# A nanobody against a BrnT family toxin

The target is a BrnT family toxin from unclassified Demerecviridae. Its binding site combines a hydrophobic patch, where strands meet helices, with an adjoining, more polar helix face.

Target sequence: MTEARLLANGDIELGQYCLSPHALQRFVERTGQPLEEIFDAIQDAHVDWDYPVKGEADHYAIRSGQMVFICKCVGAMHHIKTAVIAKAKKRRKKA

Starting nanobody (VHH): QVQLQESGGGLVQAGGSLRLSCAASGSISSNNIMGWYRQAPGKQRELLASILFGGYPFYADSVKDRFTISRDNAKNTVYLQINSLKPEDTAVYYCNSMKLIDDYHSINYWGQGTQVTVSS

Structure prediction before any mutation:
Amino acid sequence: MTEARLLANGDIELGQYCLSPHALQRFVERTGQPLEEIFDAIQDAHVDWDYPVKGEADHYAIRSGQMVFICKCVGAMHHIKTAVIAKAKKRRKKA
Amino acid sequence: QVQLQESGGGLVQAGGSLRLSCAASGSISSNNIMGWYRQAPGKQRELLASILFGGYPFYADSVKDRFTISRDNAKNTVYLQINSLKPEDTAVYYCNSMKLIDDYHSINYWGQGTQVTVSS
Repeated sequence: MTEARLLANGDIELGQYCLSPHALQRFVERTGQPLEEIFDAIQDAHVDWDYPVKGEADHYAIRSGQMVFICKCVGAMHHIKTAVIAKAKKRRKKA
Repeated sequence: QVQLQESGGGLVQAGGSLRLSCAASGSISSNNIMGWYRQAPGKQRELLASILFGGYPFYADSVKDRFTISRDNAKNTVYLQINSLKPEDTAVYYCNSMKLIDDYHSINYWGQGTQVTVSS
């Protein structure tokens, strides 16, 4: 697991990705996942060009399993803006 | 309104240790992110460590092997254990609390600082 680093500006660096402690705390609250799972998911993620991203041209999605992160490039870093848990597909549901 | 009060500073010999405390009062919520900064004379304020309300810490590279941040949410208190002190660690150490207002906004609160002086 790549170690998260605190940058001088207060952001958390994880490989080529960057997020504030503010955003990270919100992701834990919103997704319900433990922090280690969120870090692992970011590092293992791949770009998902099929995931709908609202109309900002410089935003894109990366996916790791059920976790989807919306990112924006700022310089050489990829800023993670939000995260969601993708829901299971309905046709797999059993009553 | 949040009030932060640092304590635990003082004069210490090089190689020694101190434990700094920051007690928070007022309307602070348990989901605030807490941090420690320092400022030496003639230098800019430097971020040392931050800690999420769940207790997960982050450290600046300059201190990660010598400093430990922790928090006790029941007491609204954050601690900074500072070990293997060097004269260059001499500074005023400040506690910070960042209260999350919404996804895009926060309010920062600062303590008055506690002096740490390391003699050689």

All structures and binding outcomes here are computed predictions, not measurements. Numbering is sequential along each chain and follows no antibody scheme.

In the starting model, binder F58 in CDR2 lies on target A4, L6, I12 and L24, flanked by binder L47, L52 and Y56. CDR1 and CDR3 meet the helix carrying target P21, H22 and Q25, and framework D61 pairs with target R5. Each trial modifies the running best, initially this design.

## The polar rim and CDR2

Trial 1 modifies the binder through N31W and D103I, and its predicted affinity falls sharply. Binder N31 in CDR1 only grazes target Q25 and E29, while D103 in CDR3 forms a salt bridge with target R30. The variant has no reliable pose. Isoleucine cannot keep the charge pair and tryptophan may crowd the rim, but their effects cannot be separated.

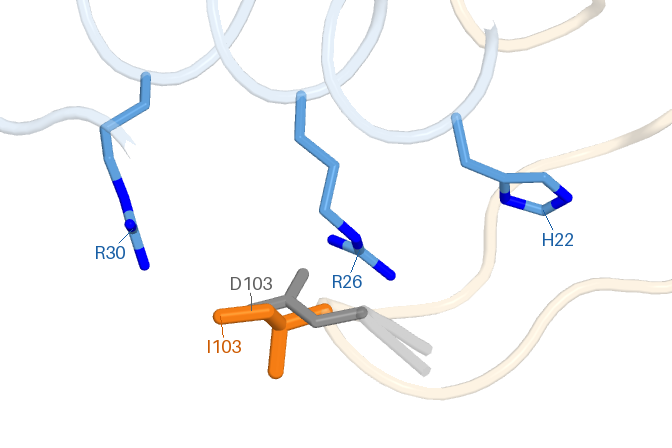
D103I is shown near target H22, R26 and R30, with the old side chain gray, the new one orange and target residues blue. In every panel, a dashed line is a polar contact in that particular model; the text follows the consensus of the predictions, so the two can differ.

Versus the running best, trial 2, with N31F and F58Y, is predicted to bind far worse. Binder position 31 again receives a ring beside polar target Q25 and E29, and position 58 gains a hydroxyl at the hydrophobic patch. No dependable complex emerges. Burying a hydroxyl without a hydrogen-bond partner is costly, which may contribute.

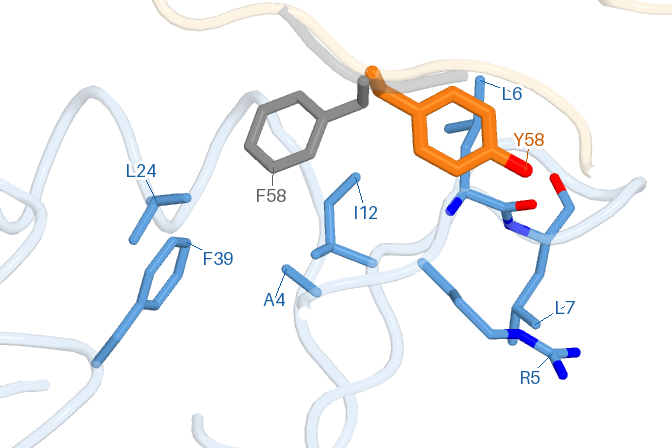
F58Y is laid onto the earlier pose, among target A4, L6, I12, L24 and F39.

In trial 3, the modelled affinity of the I33Q, F53H and Y59M variant comes out behind the running best. In CDR1, Q33 keeps isoleucine's contact with target P21 but not with Q25. In CDR2, H53 loses the backbone hydrogen bond that F53 makes to target Q25, and M59 brushes target L6 as tyrosine does. Binder L52 gains target L35, but binder D102 loses its backbone bond to target H22. A looser hold on the helix is a plausible cause.

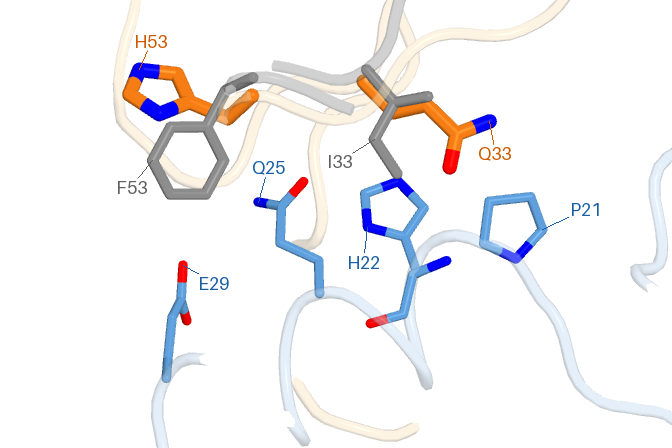
I33Q and F53H appear with target P21, H22, Q25 and E29.

Trial 4 brings F53W and G54V; the binder is now expected to bind much more readily. Binder W53 retains the backbone bond to target Q25, and V54 lightly touches target Q25 and V28, where glycine has no lasting contact. Binder S30 gains a hydrogen bond to target E29, L52 trades target L24 for L35, and binder I33 and L100 stop packing against target Q25. The bulkier, probably stiffer CDR2 may seat the nanobody better, though neither substitution is tested alone. Both are carried forward in the new running best.

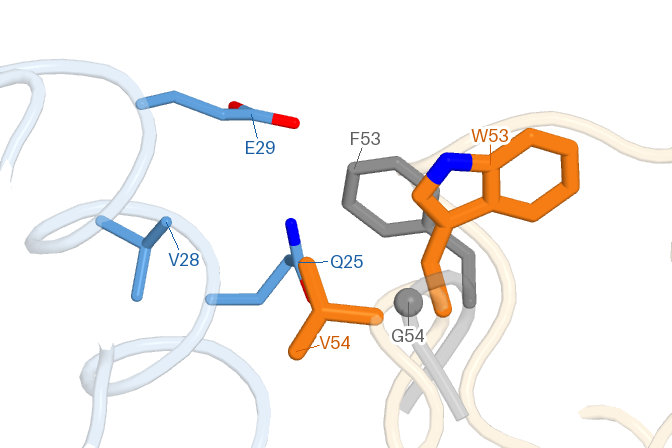
F53W and G54V appear with target Q25, V28 and E29.

## The hydrophobic patch and the helix face

Through F58Y and L100I, trial 5 sends the computed affinity steeply down. In the running best, binder F58 contacts target A4, L6, I12, L24 and F39, and L100 in CDR3 rests on target H22. The variant cannot be placed with confidence. It shares F58Y with trial 2, which casts suspicion on the hydroxyl, although isoleucine's different branching could also fit poorly.

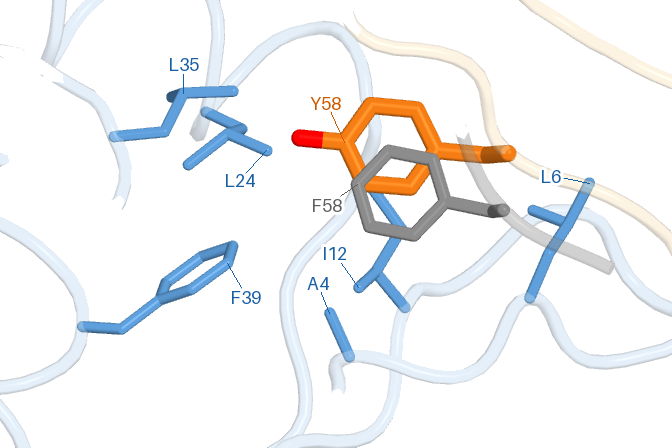
F58Y is shown among target A4, L6, I12, L24, L35 and F39.

Against the running best, I33S with S50L in trial 6 is predicted to bind worse. Binder S33 hydrogen-bonds to target Q25, replacing isoleucine's packing on target P21 and H22. In CDR2, S50 only skims target L6, whereas L50 reaches target P21. The new contacts apparently do not repay the loss of isoleucine's fit on the helix.

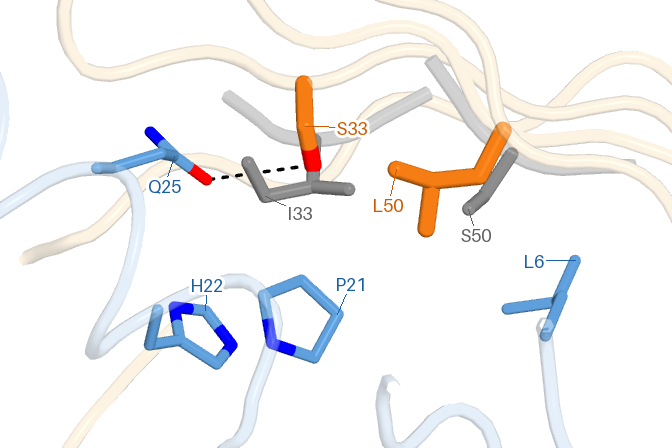
I33S and S50L appear with target L6, P21, H22 and Q25.

The predicted affinity of trial 7's I33G and M98I variant comes out far behind. Binder I33 sits against target P21 and H22, which M98 in CDR3 also touches lightly, and the variant finds no convincing pose. Glycine removes a side chain and isoleucine has less reach than methionine, so together they may leave this end of the helix uncovered.

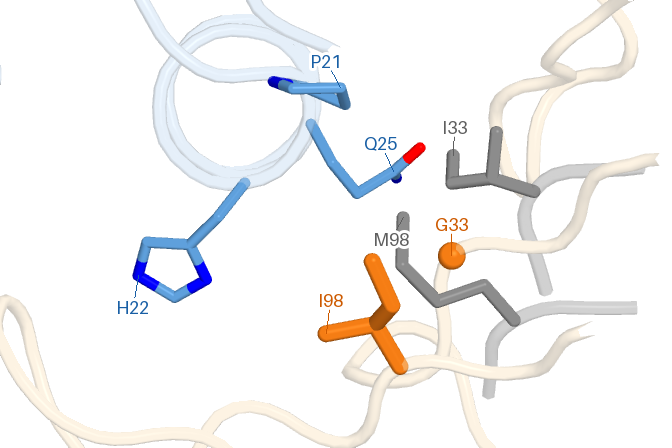
I33G and M98I are shown beside target P21, H22 and Q25.

Trial 8 introduces I33L, F58H and D103G; the binder is now modelled to bind far less readily. These substitutions affect the packing on target P21 and H22, the ring on the hydrophobic patch, and binder D103's salt bridge, which in the running best is to target R26. No trustworthy pose remains. Histidine is smaller and more polar than phenylalanine and probably suits the patch poorly, but any of these changes could matter.

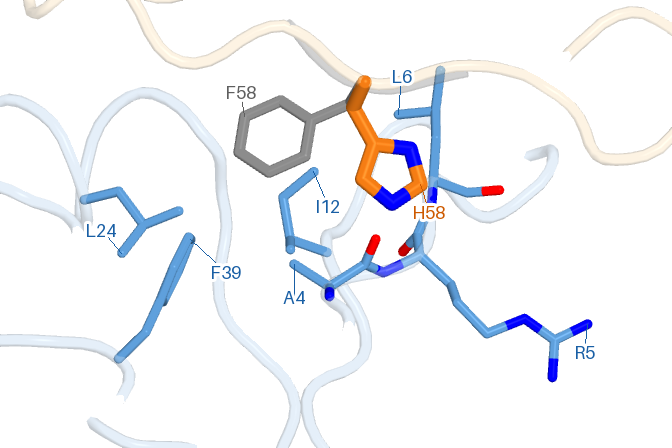
F58H is laid onto the earlier pose, near target L6, I12, L24 and F39.

In trial 9 the binder is modified through S30H, Y56D and F58R, and its expected affinity drops greatly. Beforehand, binder S30 hydrogen-bonds to target E29, Y56 lies on target L35 and F39, and F58 covers the middle of the patch. Afterwards there is no reliable placement. A likely reason is that charged groups must shed water to occupy a nonpolar surface that offers them little in return.

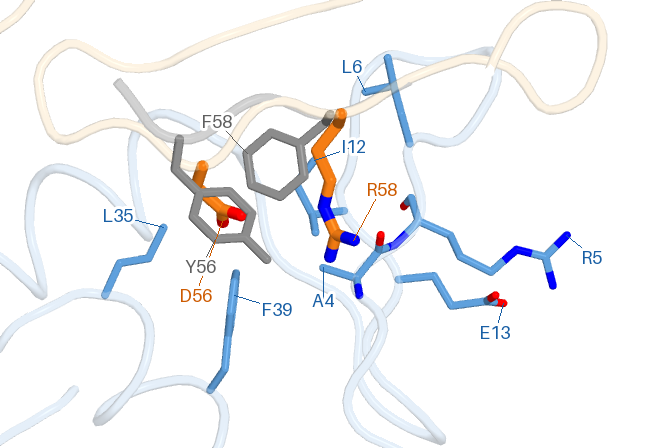
F58R and Y56D are laid onto the earlier pose, near target L6, I12, L35 and F39.

Versus the running best, trial 10's Y56E and Y59I variant is predicted to bind far worse. Glutamate replaces the ring on target L35 and F39, while binder Y59 has only a glancing contact with target L6 to lose. The pose is uncertain even with binder F58 intact. An acid may be unwelcome on this nonpolar surface, particularly near target E36, though Y59I may share the blame.

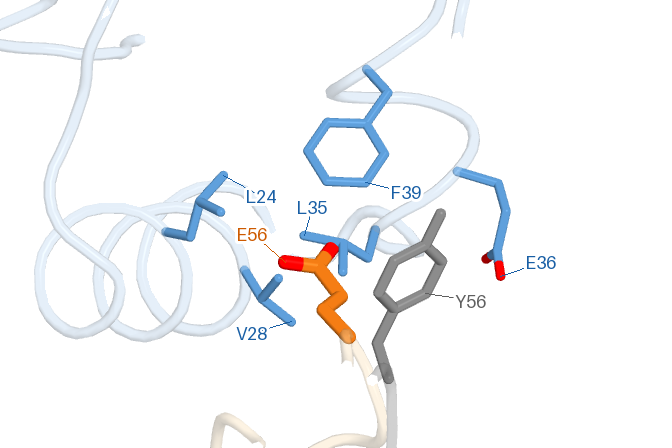
Y56E is laid onto the earlier pose, near target L35, E36 and F39.

## CDR1 and the flank of CDR2

In trial 11, the computed affinity of the I33L and Y59L variant trails the running best. Binder L33 still packs against target P21 and H22, and L59 still grazes target L6, but binder F58 loses target A4. The contacts change little, so a subtle shift in seating is only a guess.

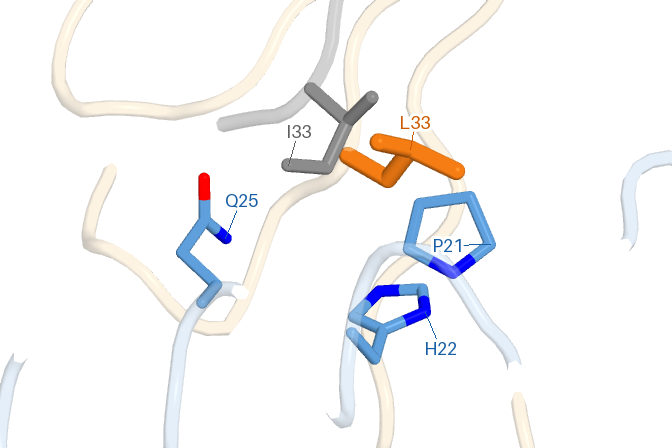
I33L is shown beside target P21, H22 and Q25.

Trial 12 carries N31Y and Y59I; the binder is now predicted to bind much less readily. Binder Y31 packs against target E29, where N31 has no persistent contact, and binder I33 regains target Q25. Binder position 59 remains at the edge of target L6. These contacts do not explain the loss.

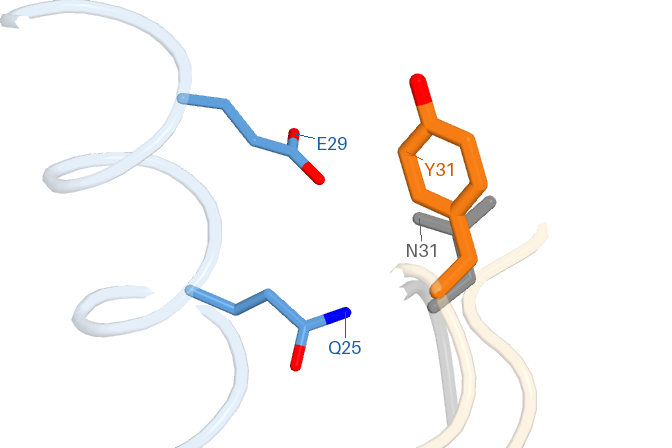
N31Y appears with target Q25 and E29.

With F58K and Y59D in trial 13, modelled affinity falls steeply. Lysine replaces the binder's ring on target L6, I12, L24 and their neighbours, and aspartate replaces the tyrosine that skirts target L6. The variant has no dependable pose. As in trial 9, a flexible, charged chain seems a poor substitute for a flat hydrophobic ring.

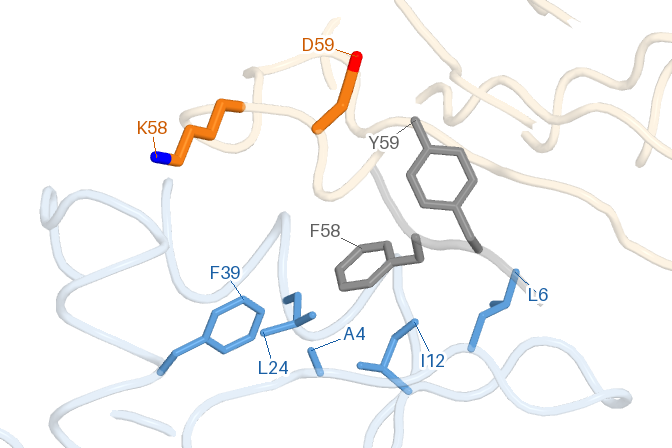
F58K and Y59D are laid onto the earlier pose, near target A4, L6, I12, L24 and F39.

Compared with the running best, trial 14's L52F, Y56F and F58Y variant is expected to bind far worse. Binder L52 lies against target P21 and L35, and binder Y56 and F58 both reach target F39. All the replacements are aromatic, yet no convincing complex forms. Extra bulk at position 52 or the effective move of a hydroxyl from 56 to 58 may spoil the fit.

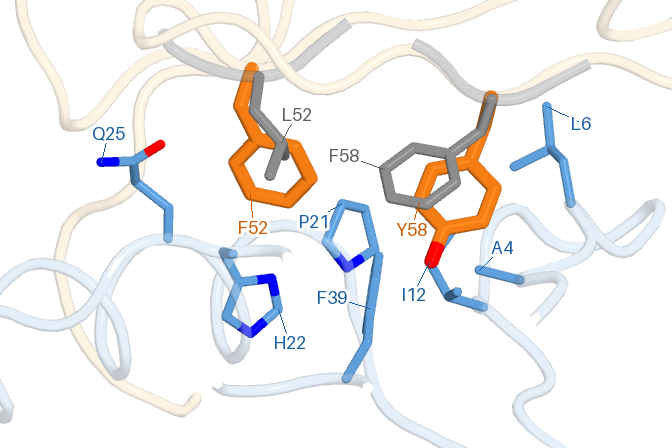
F58Y and L52F are laid onto the earlier pose, near target L6, I12, P21, Q25 and F39.

## The loops along the helix

In trial 15, the predicted affinity of the W53Y, D103E and S106K variant comes out ahead of the running best. Binder Y53 keeps the backbone bond to target Q25 and also packs against that residue. In CDR3, K106 rests on target H22, where serine has no stable contact, while E103 gives up the salt bridge to target R26 and finds no lasting partner. Added packing on the helix may outweigh an exposed charge pair, although the credit cannot be divided. All three substitutions enter the running best.

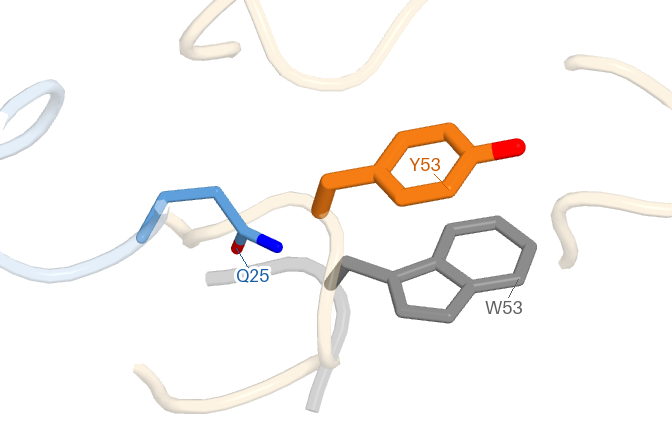
W53Y is shown beside target Q25.

Trial 16 applies S50A, K99I and E103Y; the binder is now computed to bind far less readily. Binder S50 just brushes target L6, K99 in CDR3 just brushes target H22, and E103 has no regular partner. The variant nonetheless lacks a reliable pose, which such slight contacts do not explain. Altered loop shape is one possibility.

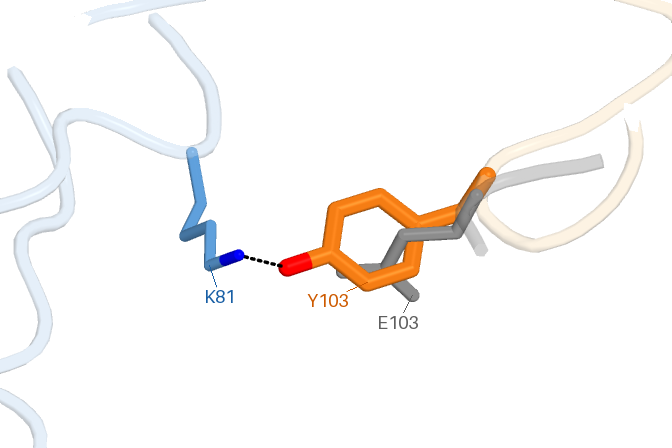
E103Y appears with target K81.

Trial 17 modifies the binder through S30T and Y56M, and its predicted affinity falls. Binder T30 preserves serine's packing on target Q25 and hydrogen bond to target E29, and adds packing on the latter. Binder M56 holds target L35 but loses target F39. Elsewhere, binder S50 settles onto target L6 and Y53 stops packing against target Q25. Losing the aromatic contact with target F39 may cost more than the additions return.

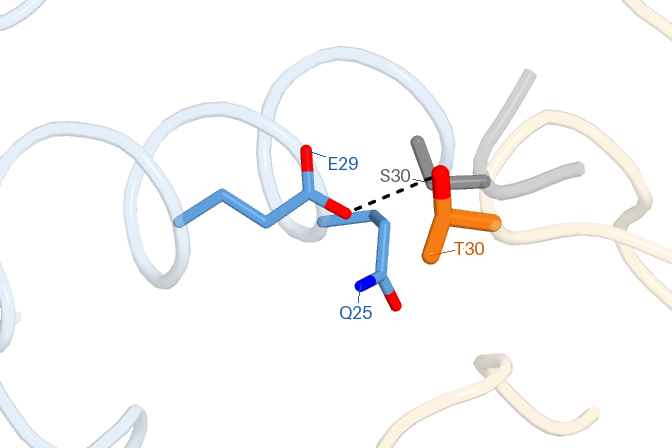
S30T is shown beside target Q25 and E29.

## The whole interface

The best design overall comes from trial 15 and differs from the start by F53Y, G54V, D103E and S106K. It is predicted to bind far better than the starting nanobody, with moderate confidence in the modelled interface.

Final sequence: QVQLQESGGGLVQAGGSLRLSCAASGSISSNNIMGWYRQAPGKQRELLASILYVGYPFYADSVKDRFTISRDNAKNTVYLQINSLKPEDTAVYYCNSMKLIDEYHKINYWGQGTQVTVSS

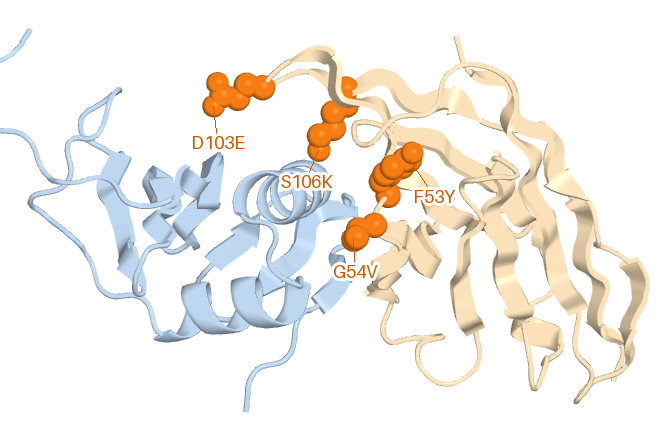
The final complex is shown with the target pale blue, the binder pale orange and side chains that differ from the start as orange spheres.

## What this target wants from a binder

On the hydrophobic patch, the predictions favor binder F58 against target L6, I12, L24 and F39, and binder Y56 against target L35 and F39, supported by binder L47 and L52. Every variant with a hydroxyl, polar ring or charge at position 58, or an acid at 56, loses its reliable pose, although each carries other substitutions too.

Along the helix, they favor binder I33 on target P21 and H22, with binder M98, L100 and K106 also gathered around that histidine. The preferred CDR2 has tyrosine at 53 and valine at 54, both making backbone hydrogen bonds to target Q25. At the edges, the binder's small, polar S30 bonds to target E29, and framework D61 and K64 pair with target R5 and E3, respectively. A salt bridge from binder position 103 appears dispensable.

The predictions disfavor combinations that put an aromatic residue at binder position 31, replace I33, or replace Y59, despite that tyrosine's slight contact. Overall, they favor keeping the nonpolar core intact and free of charge while refining the fit around target H22 and Q25.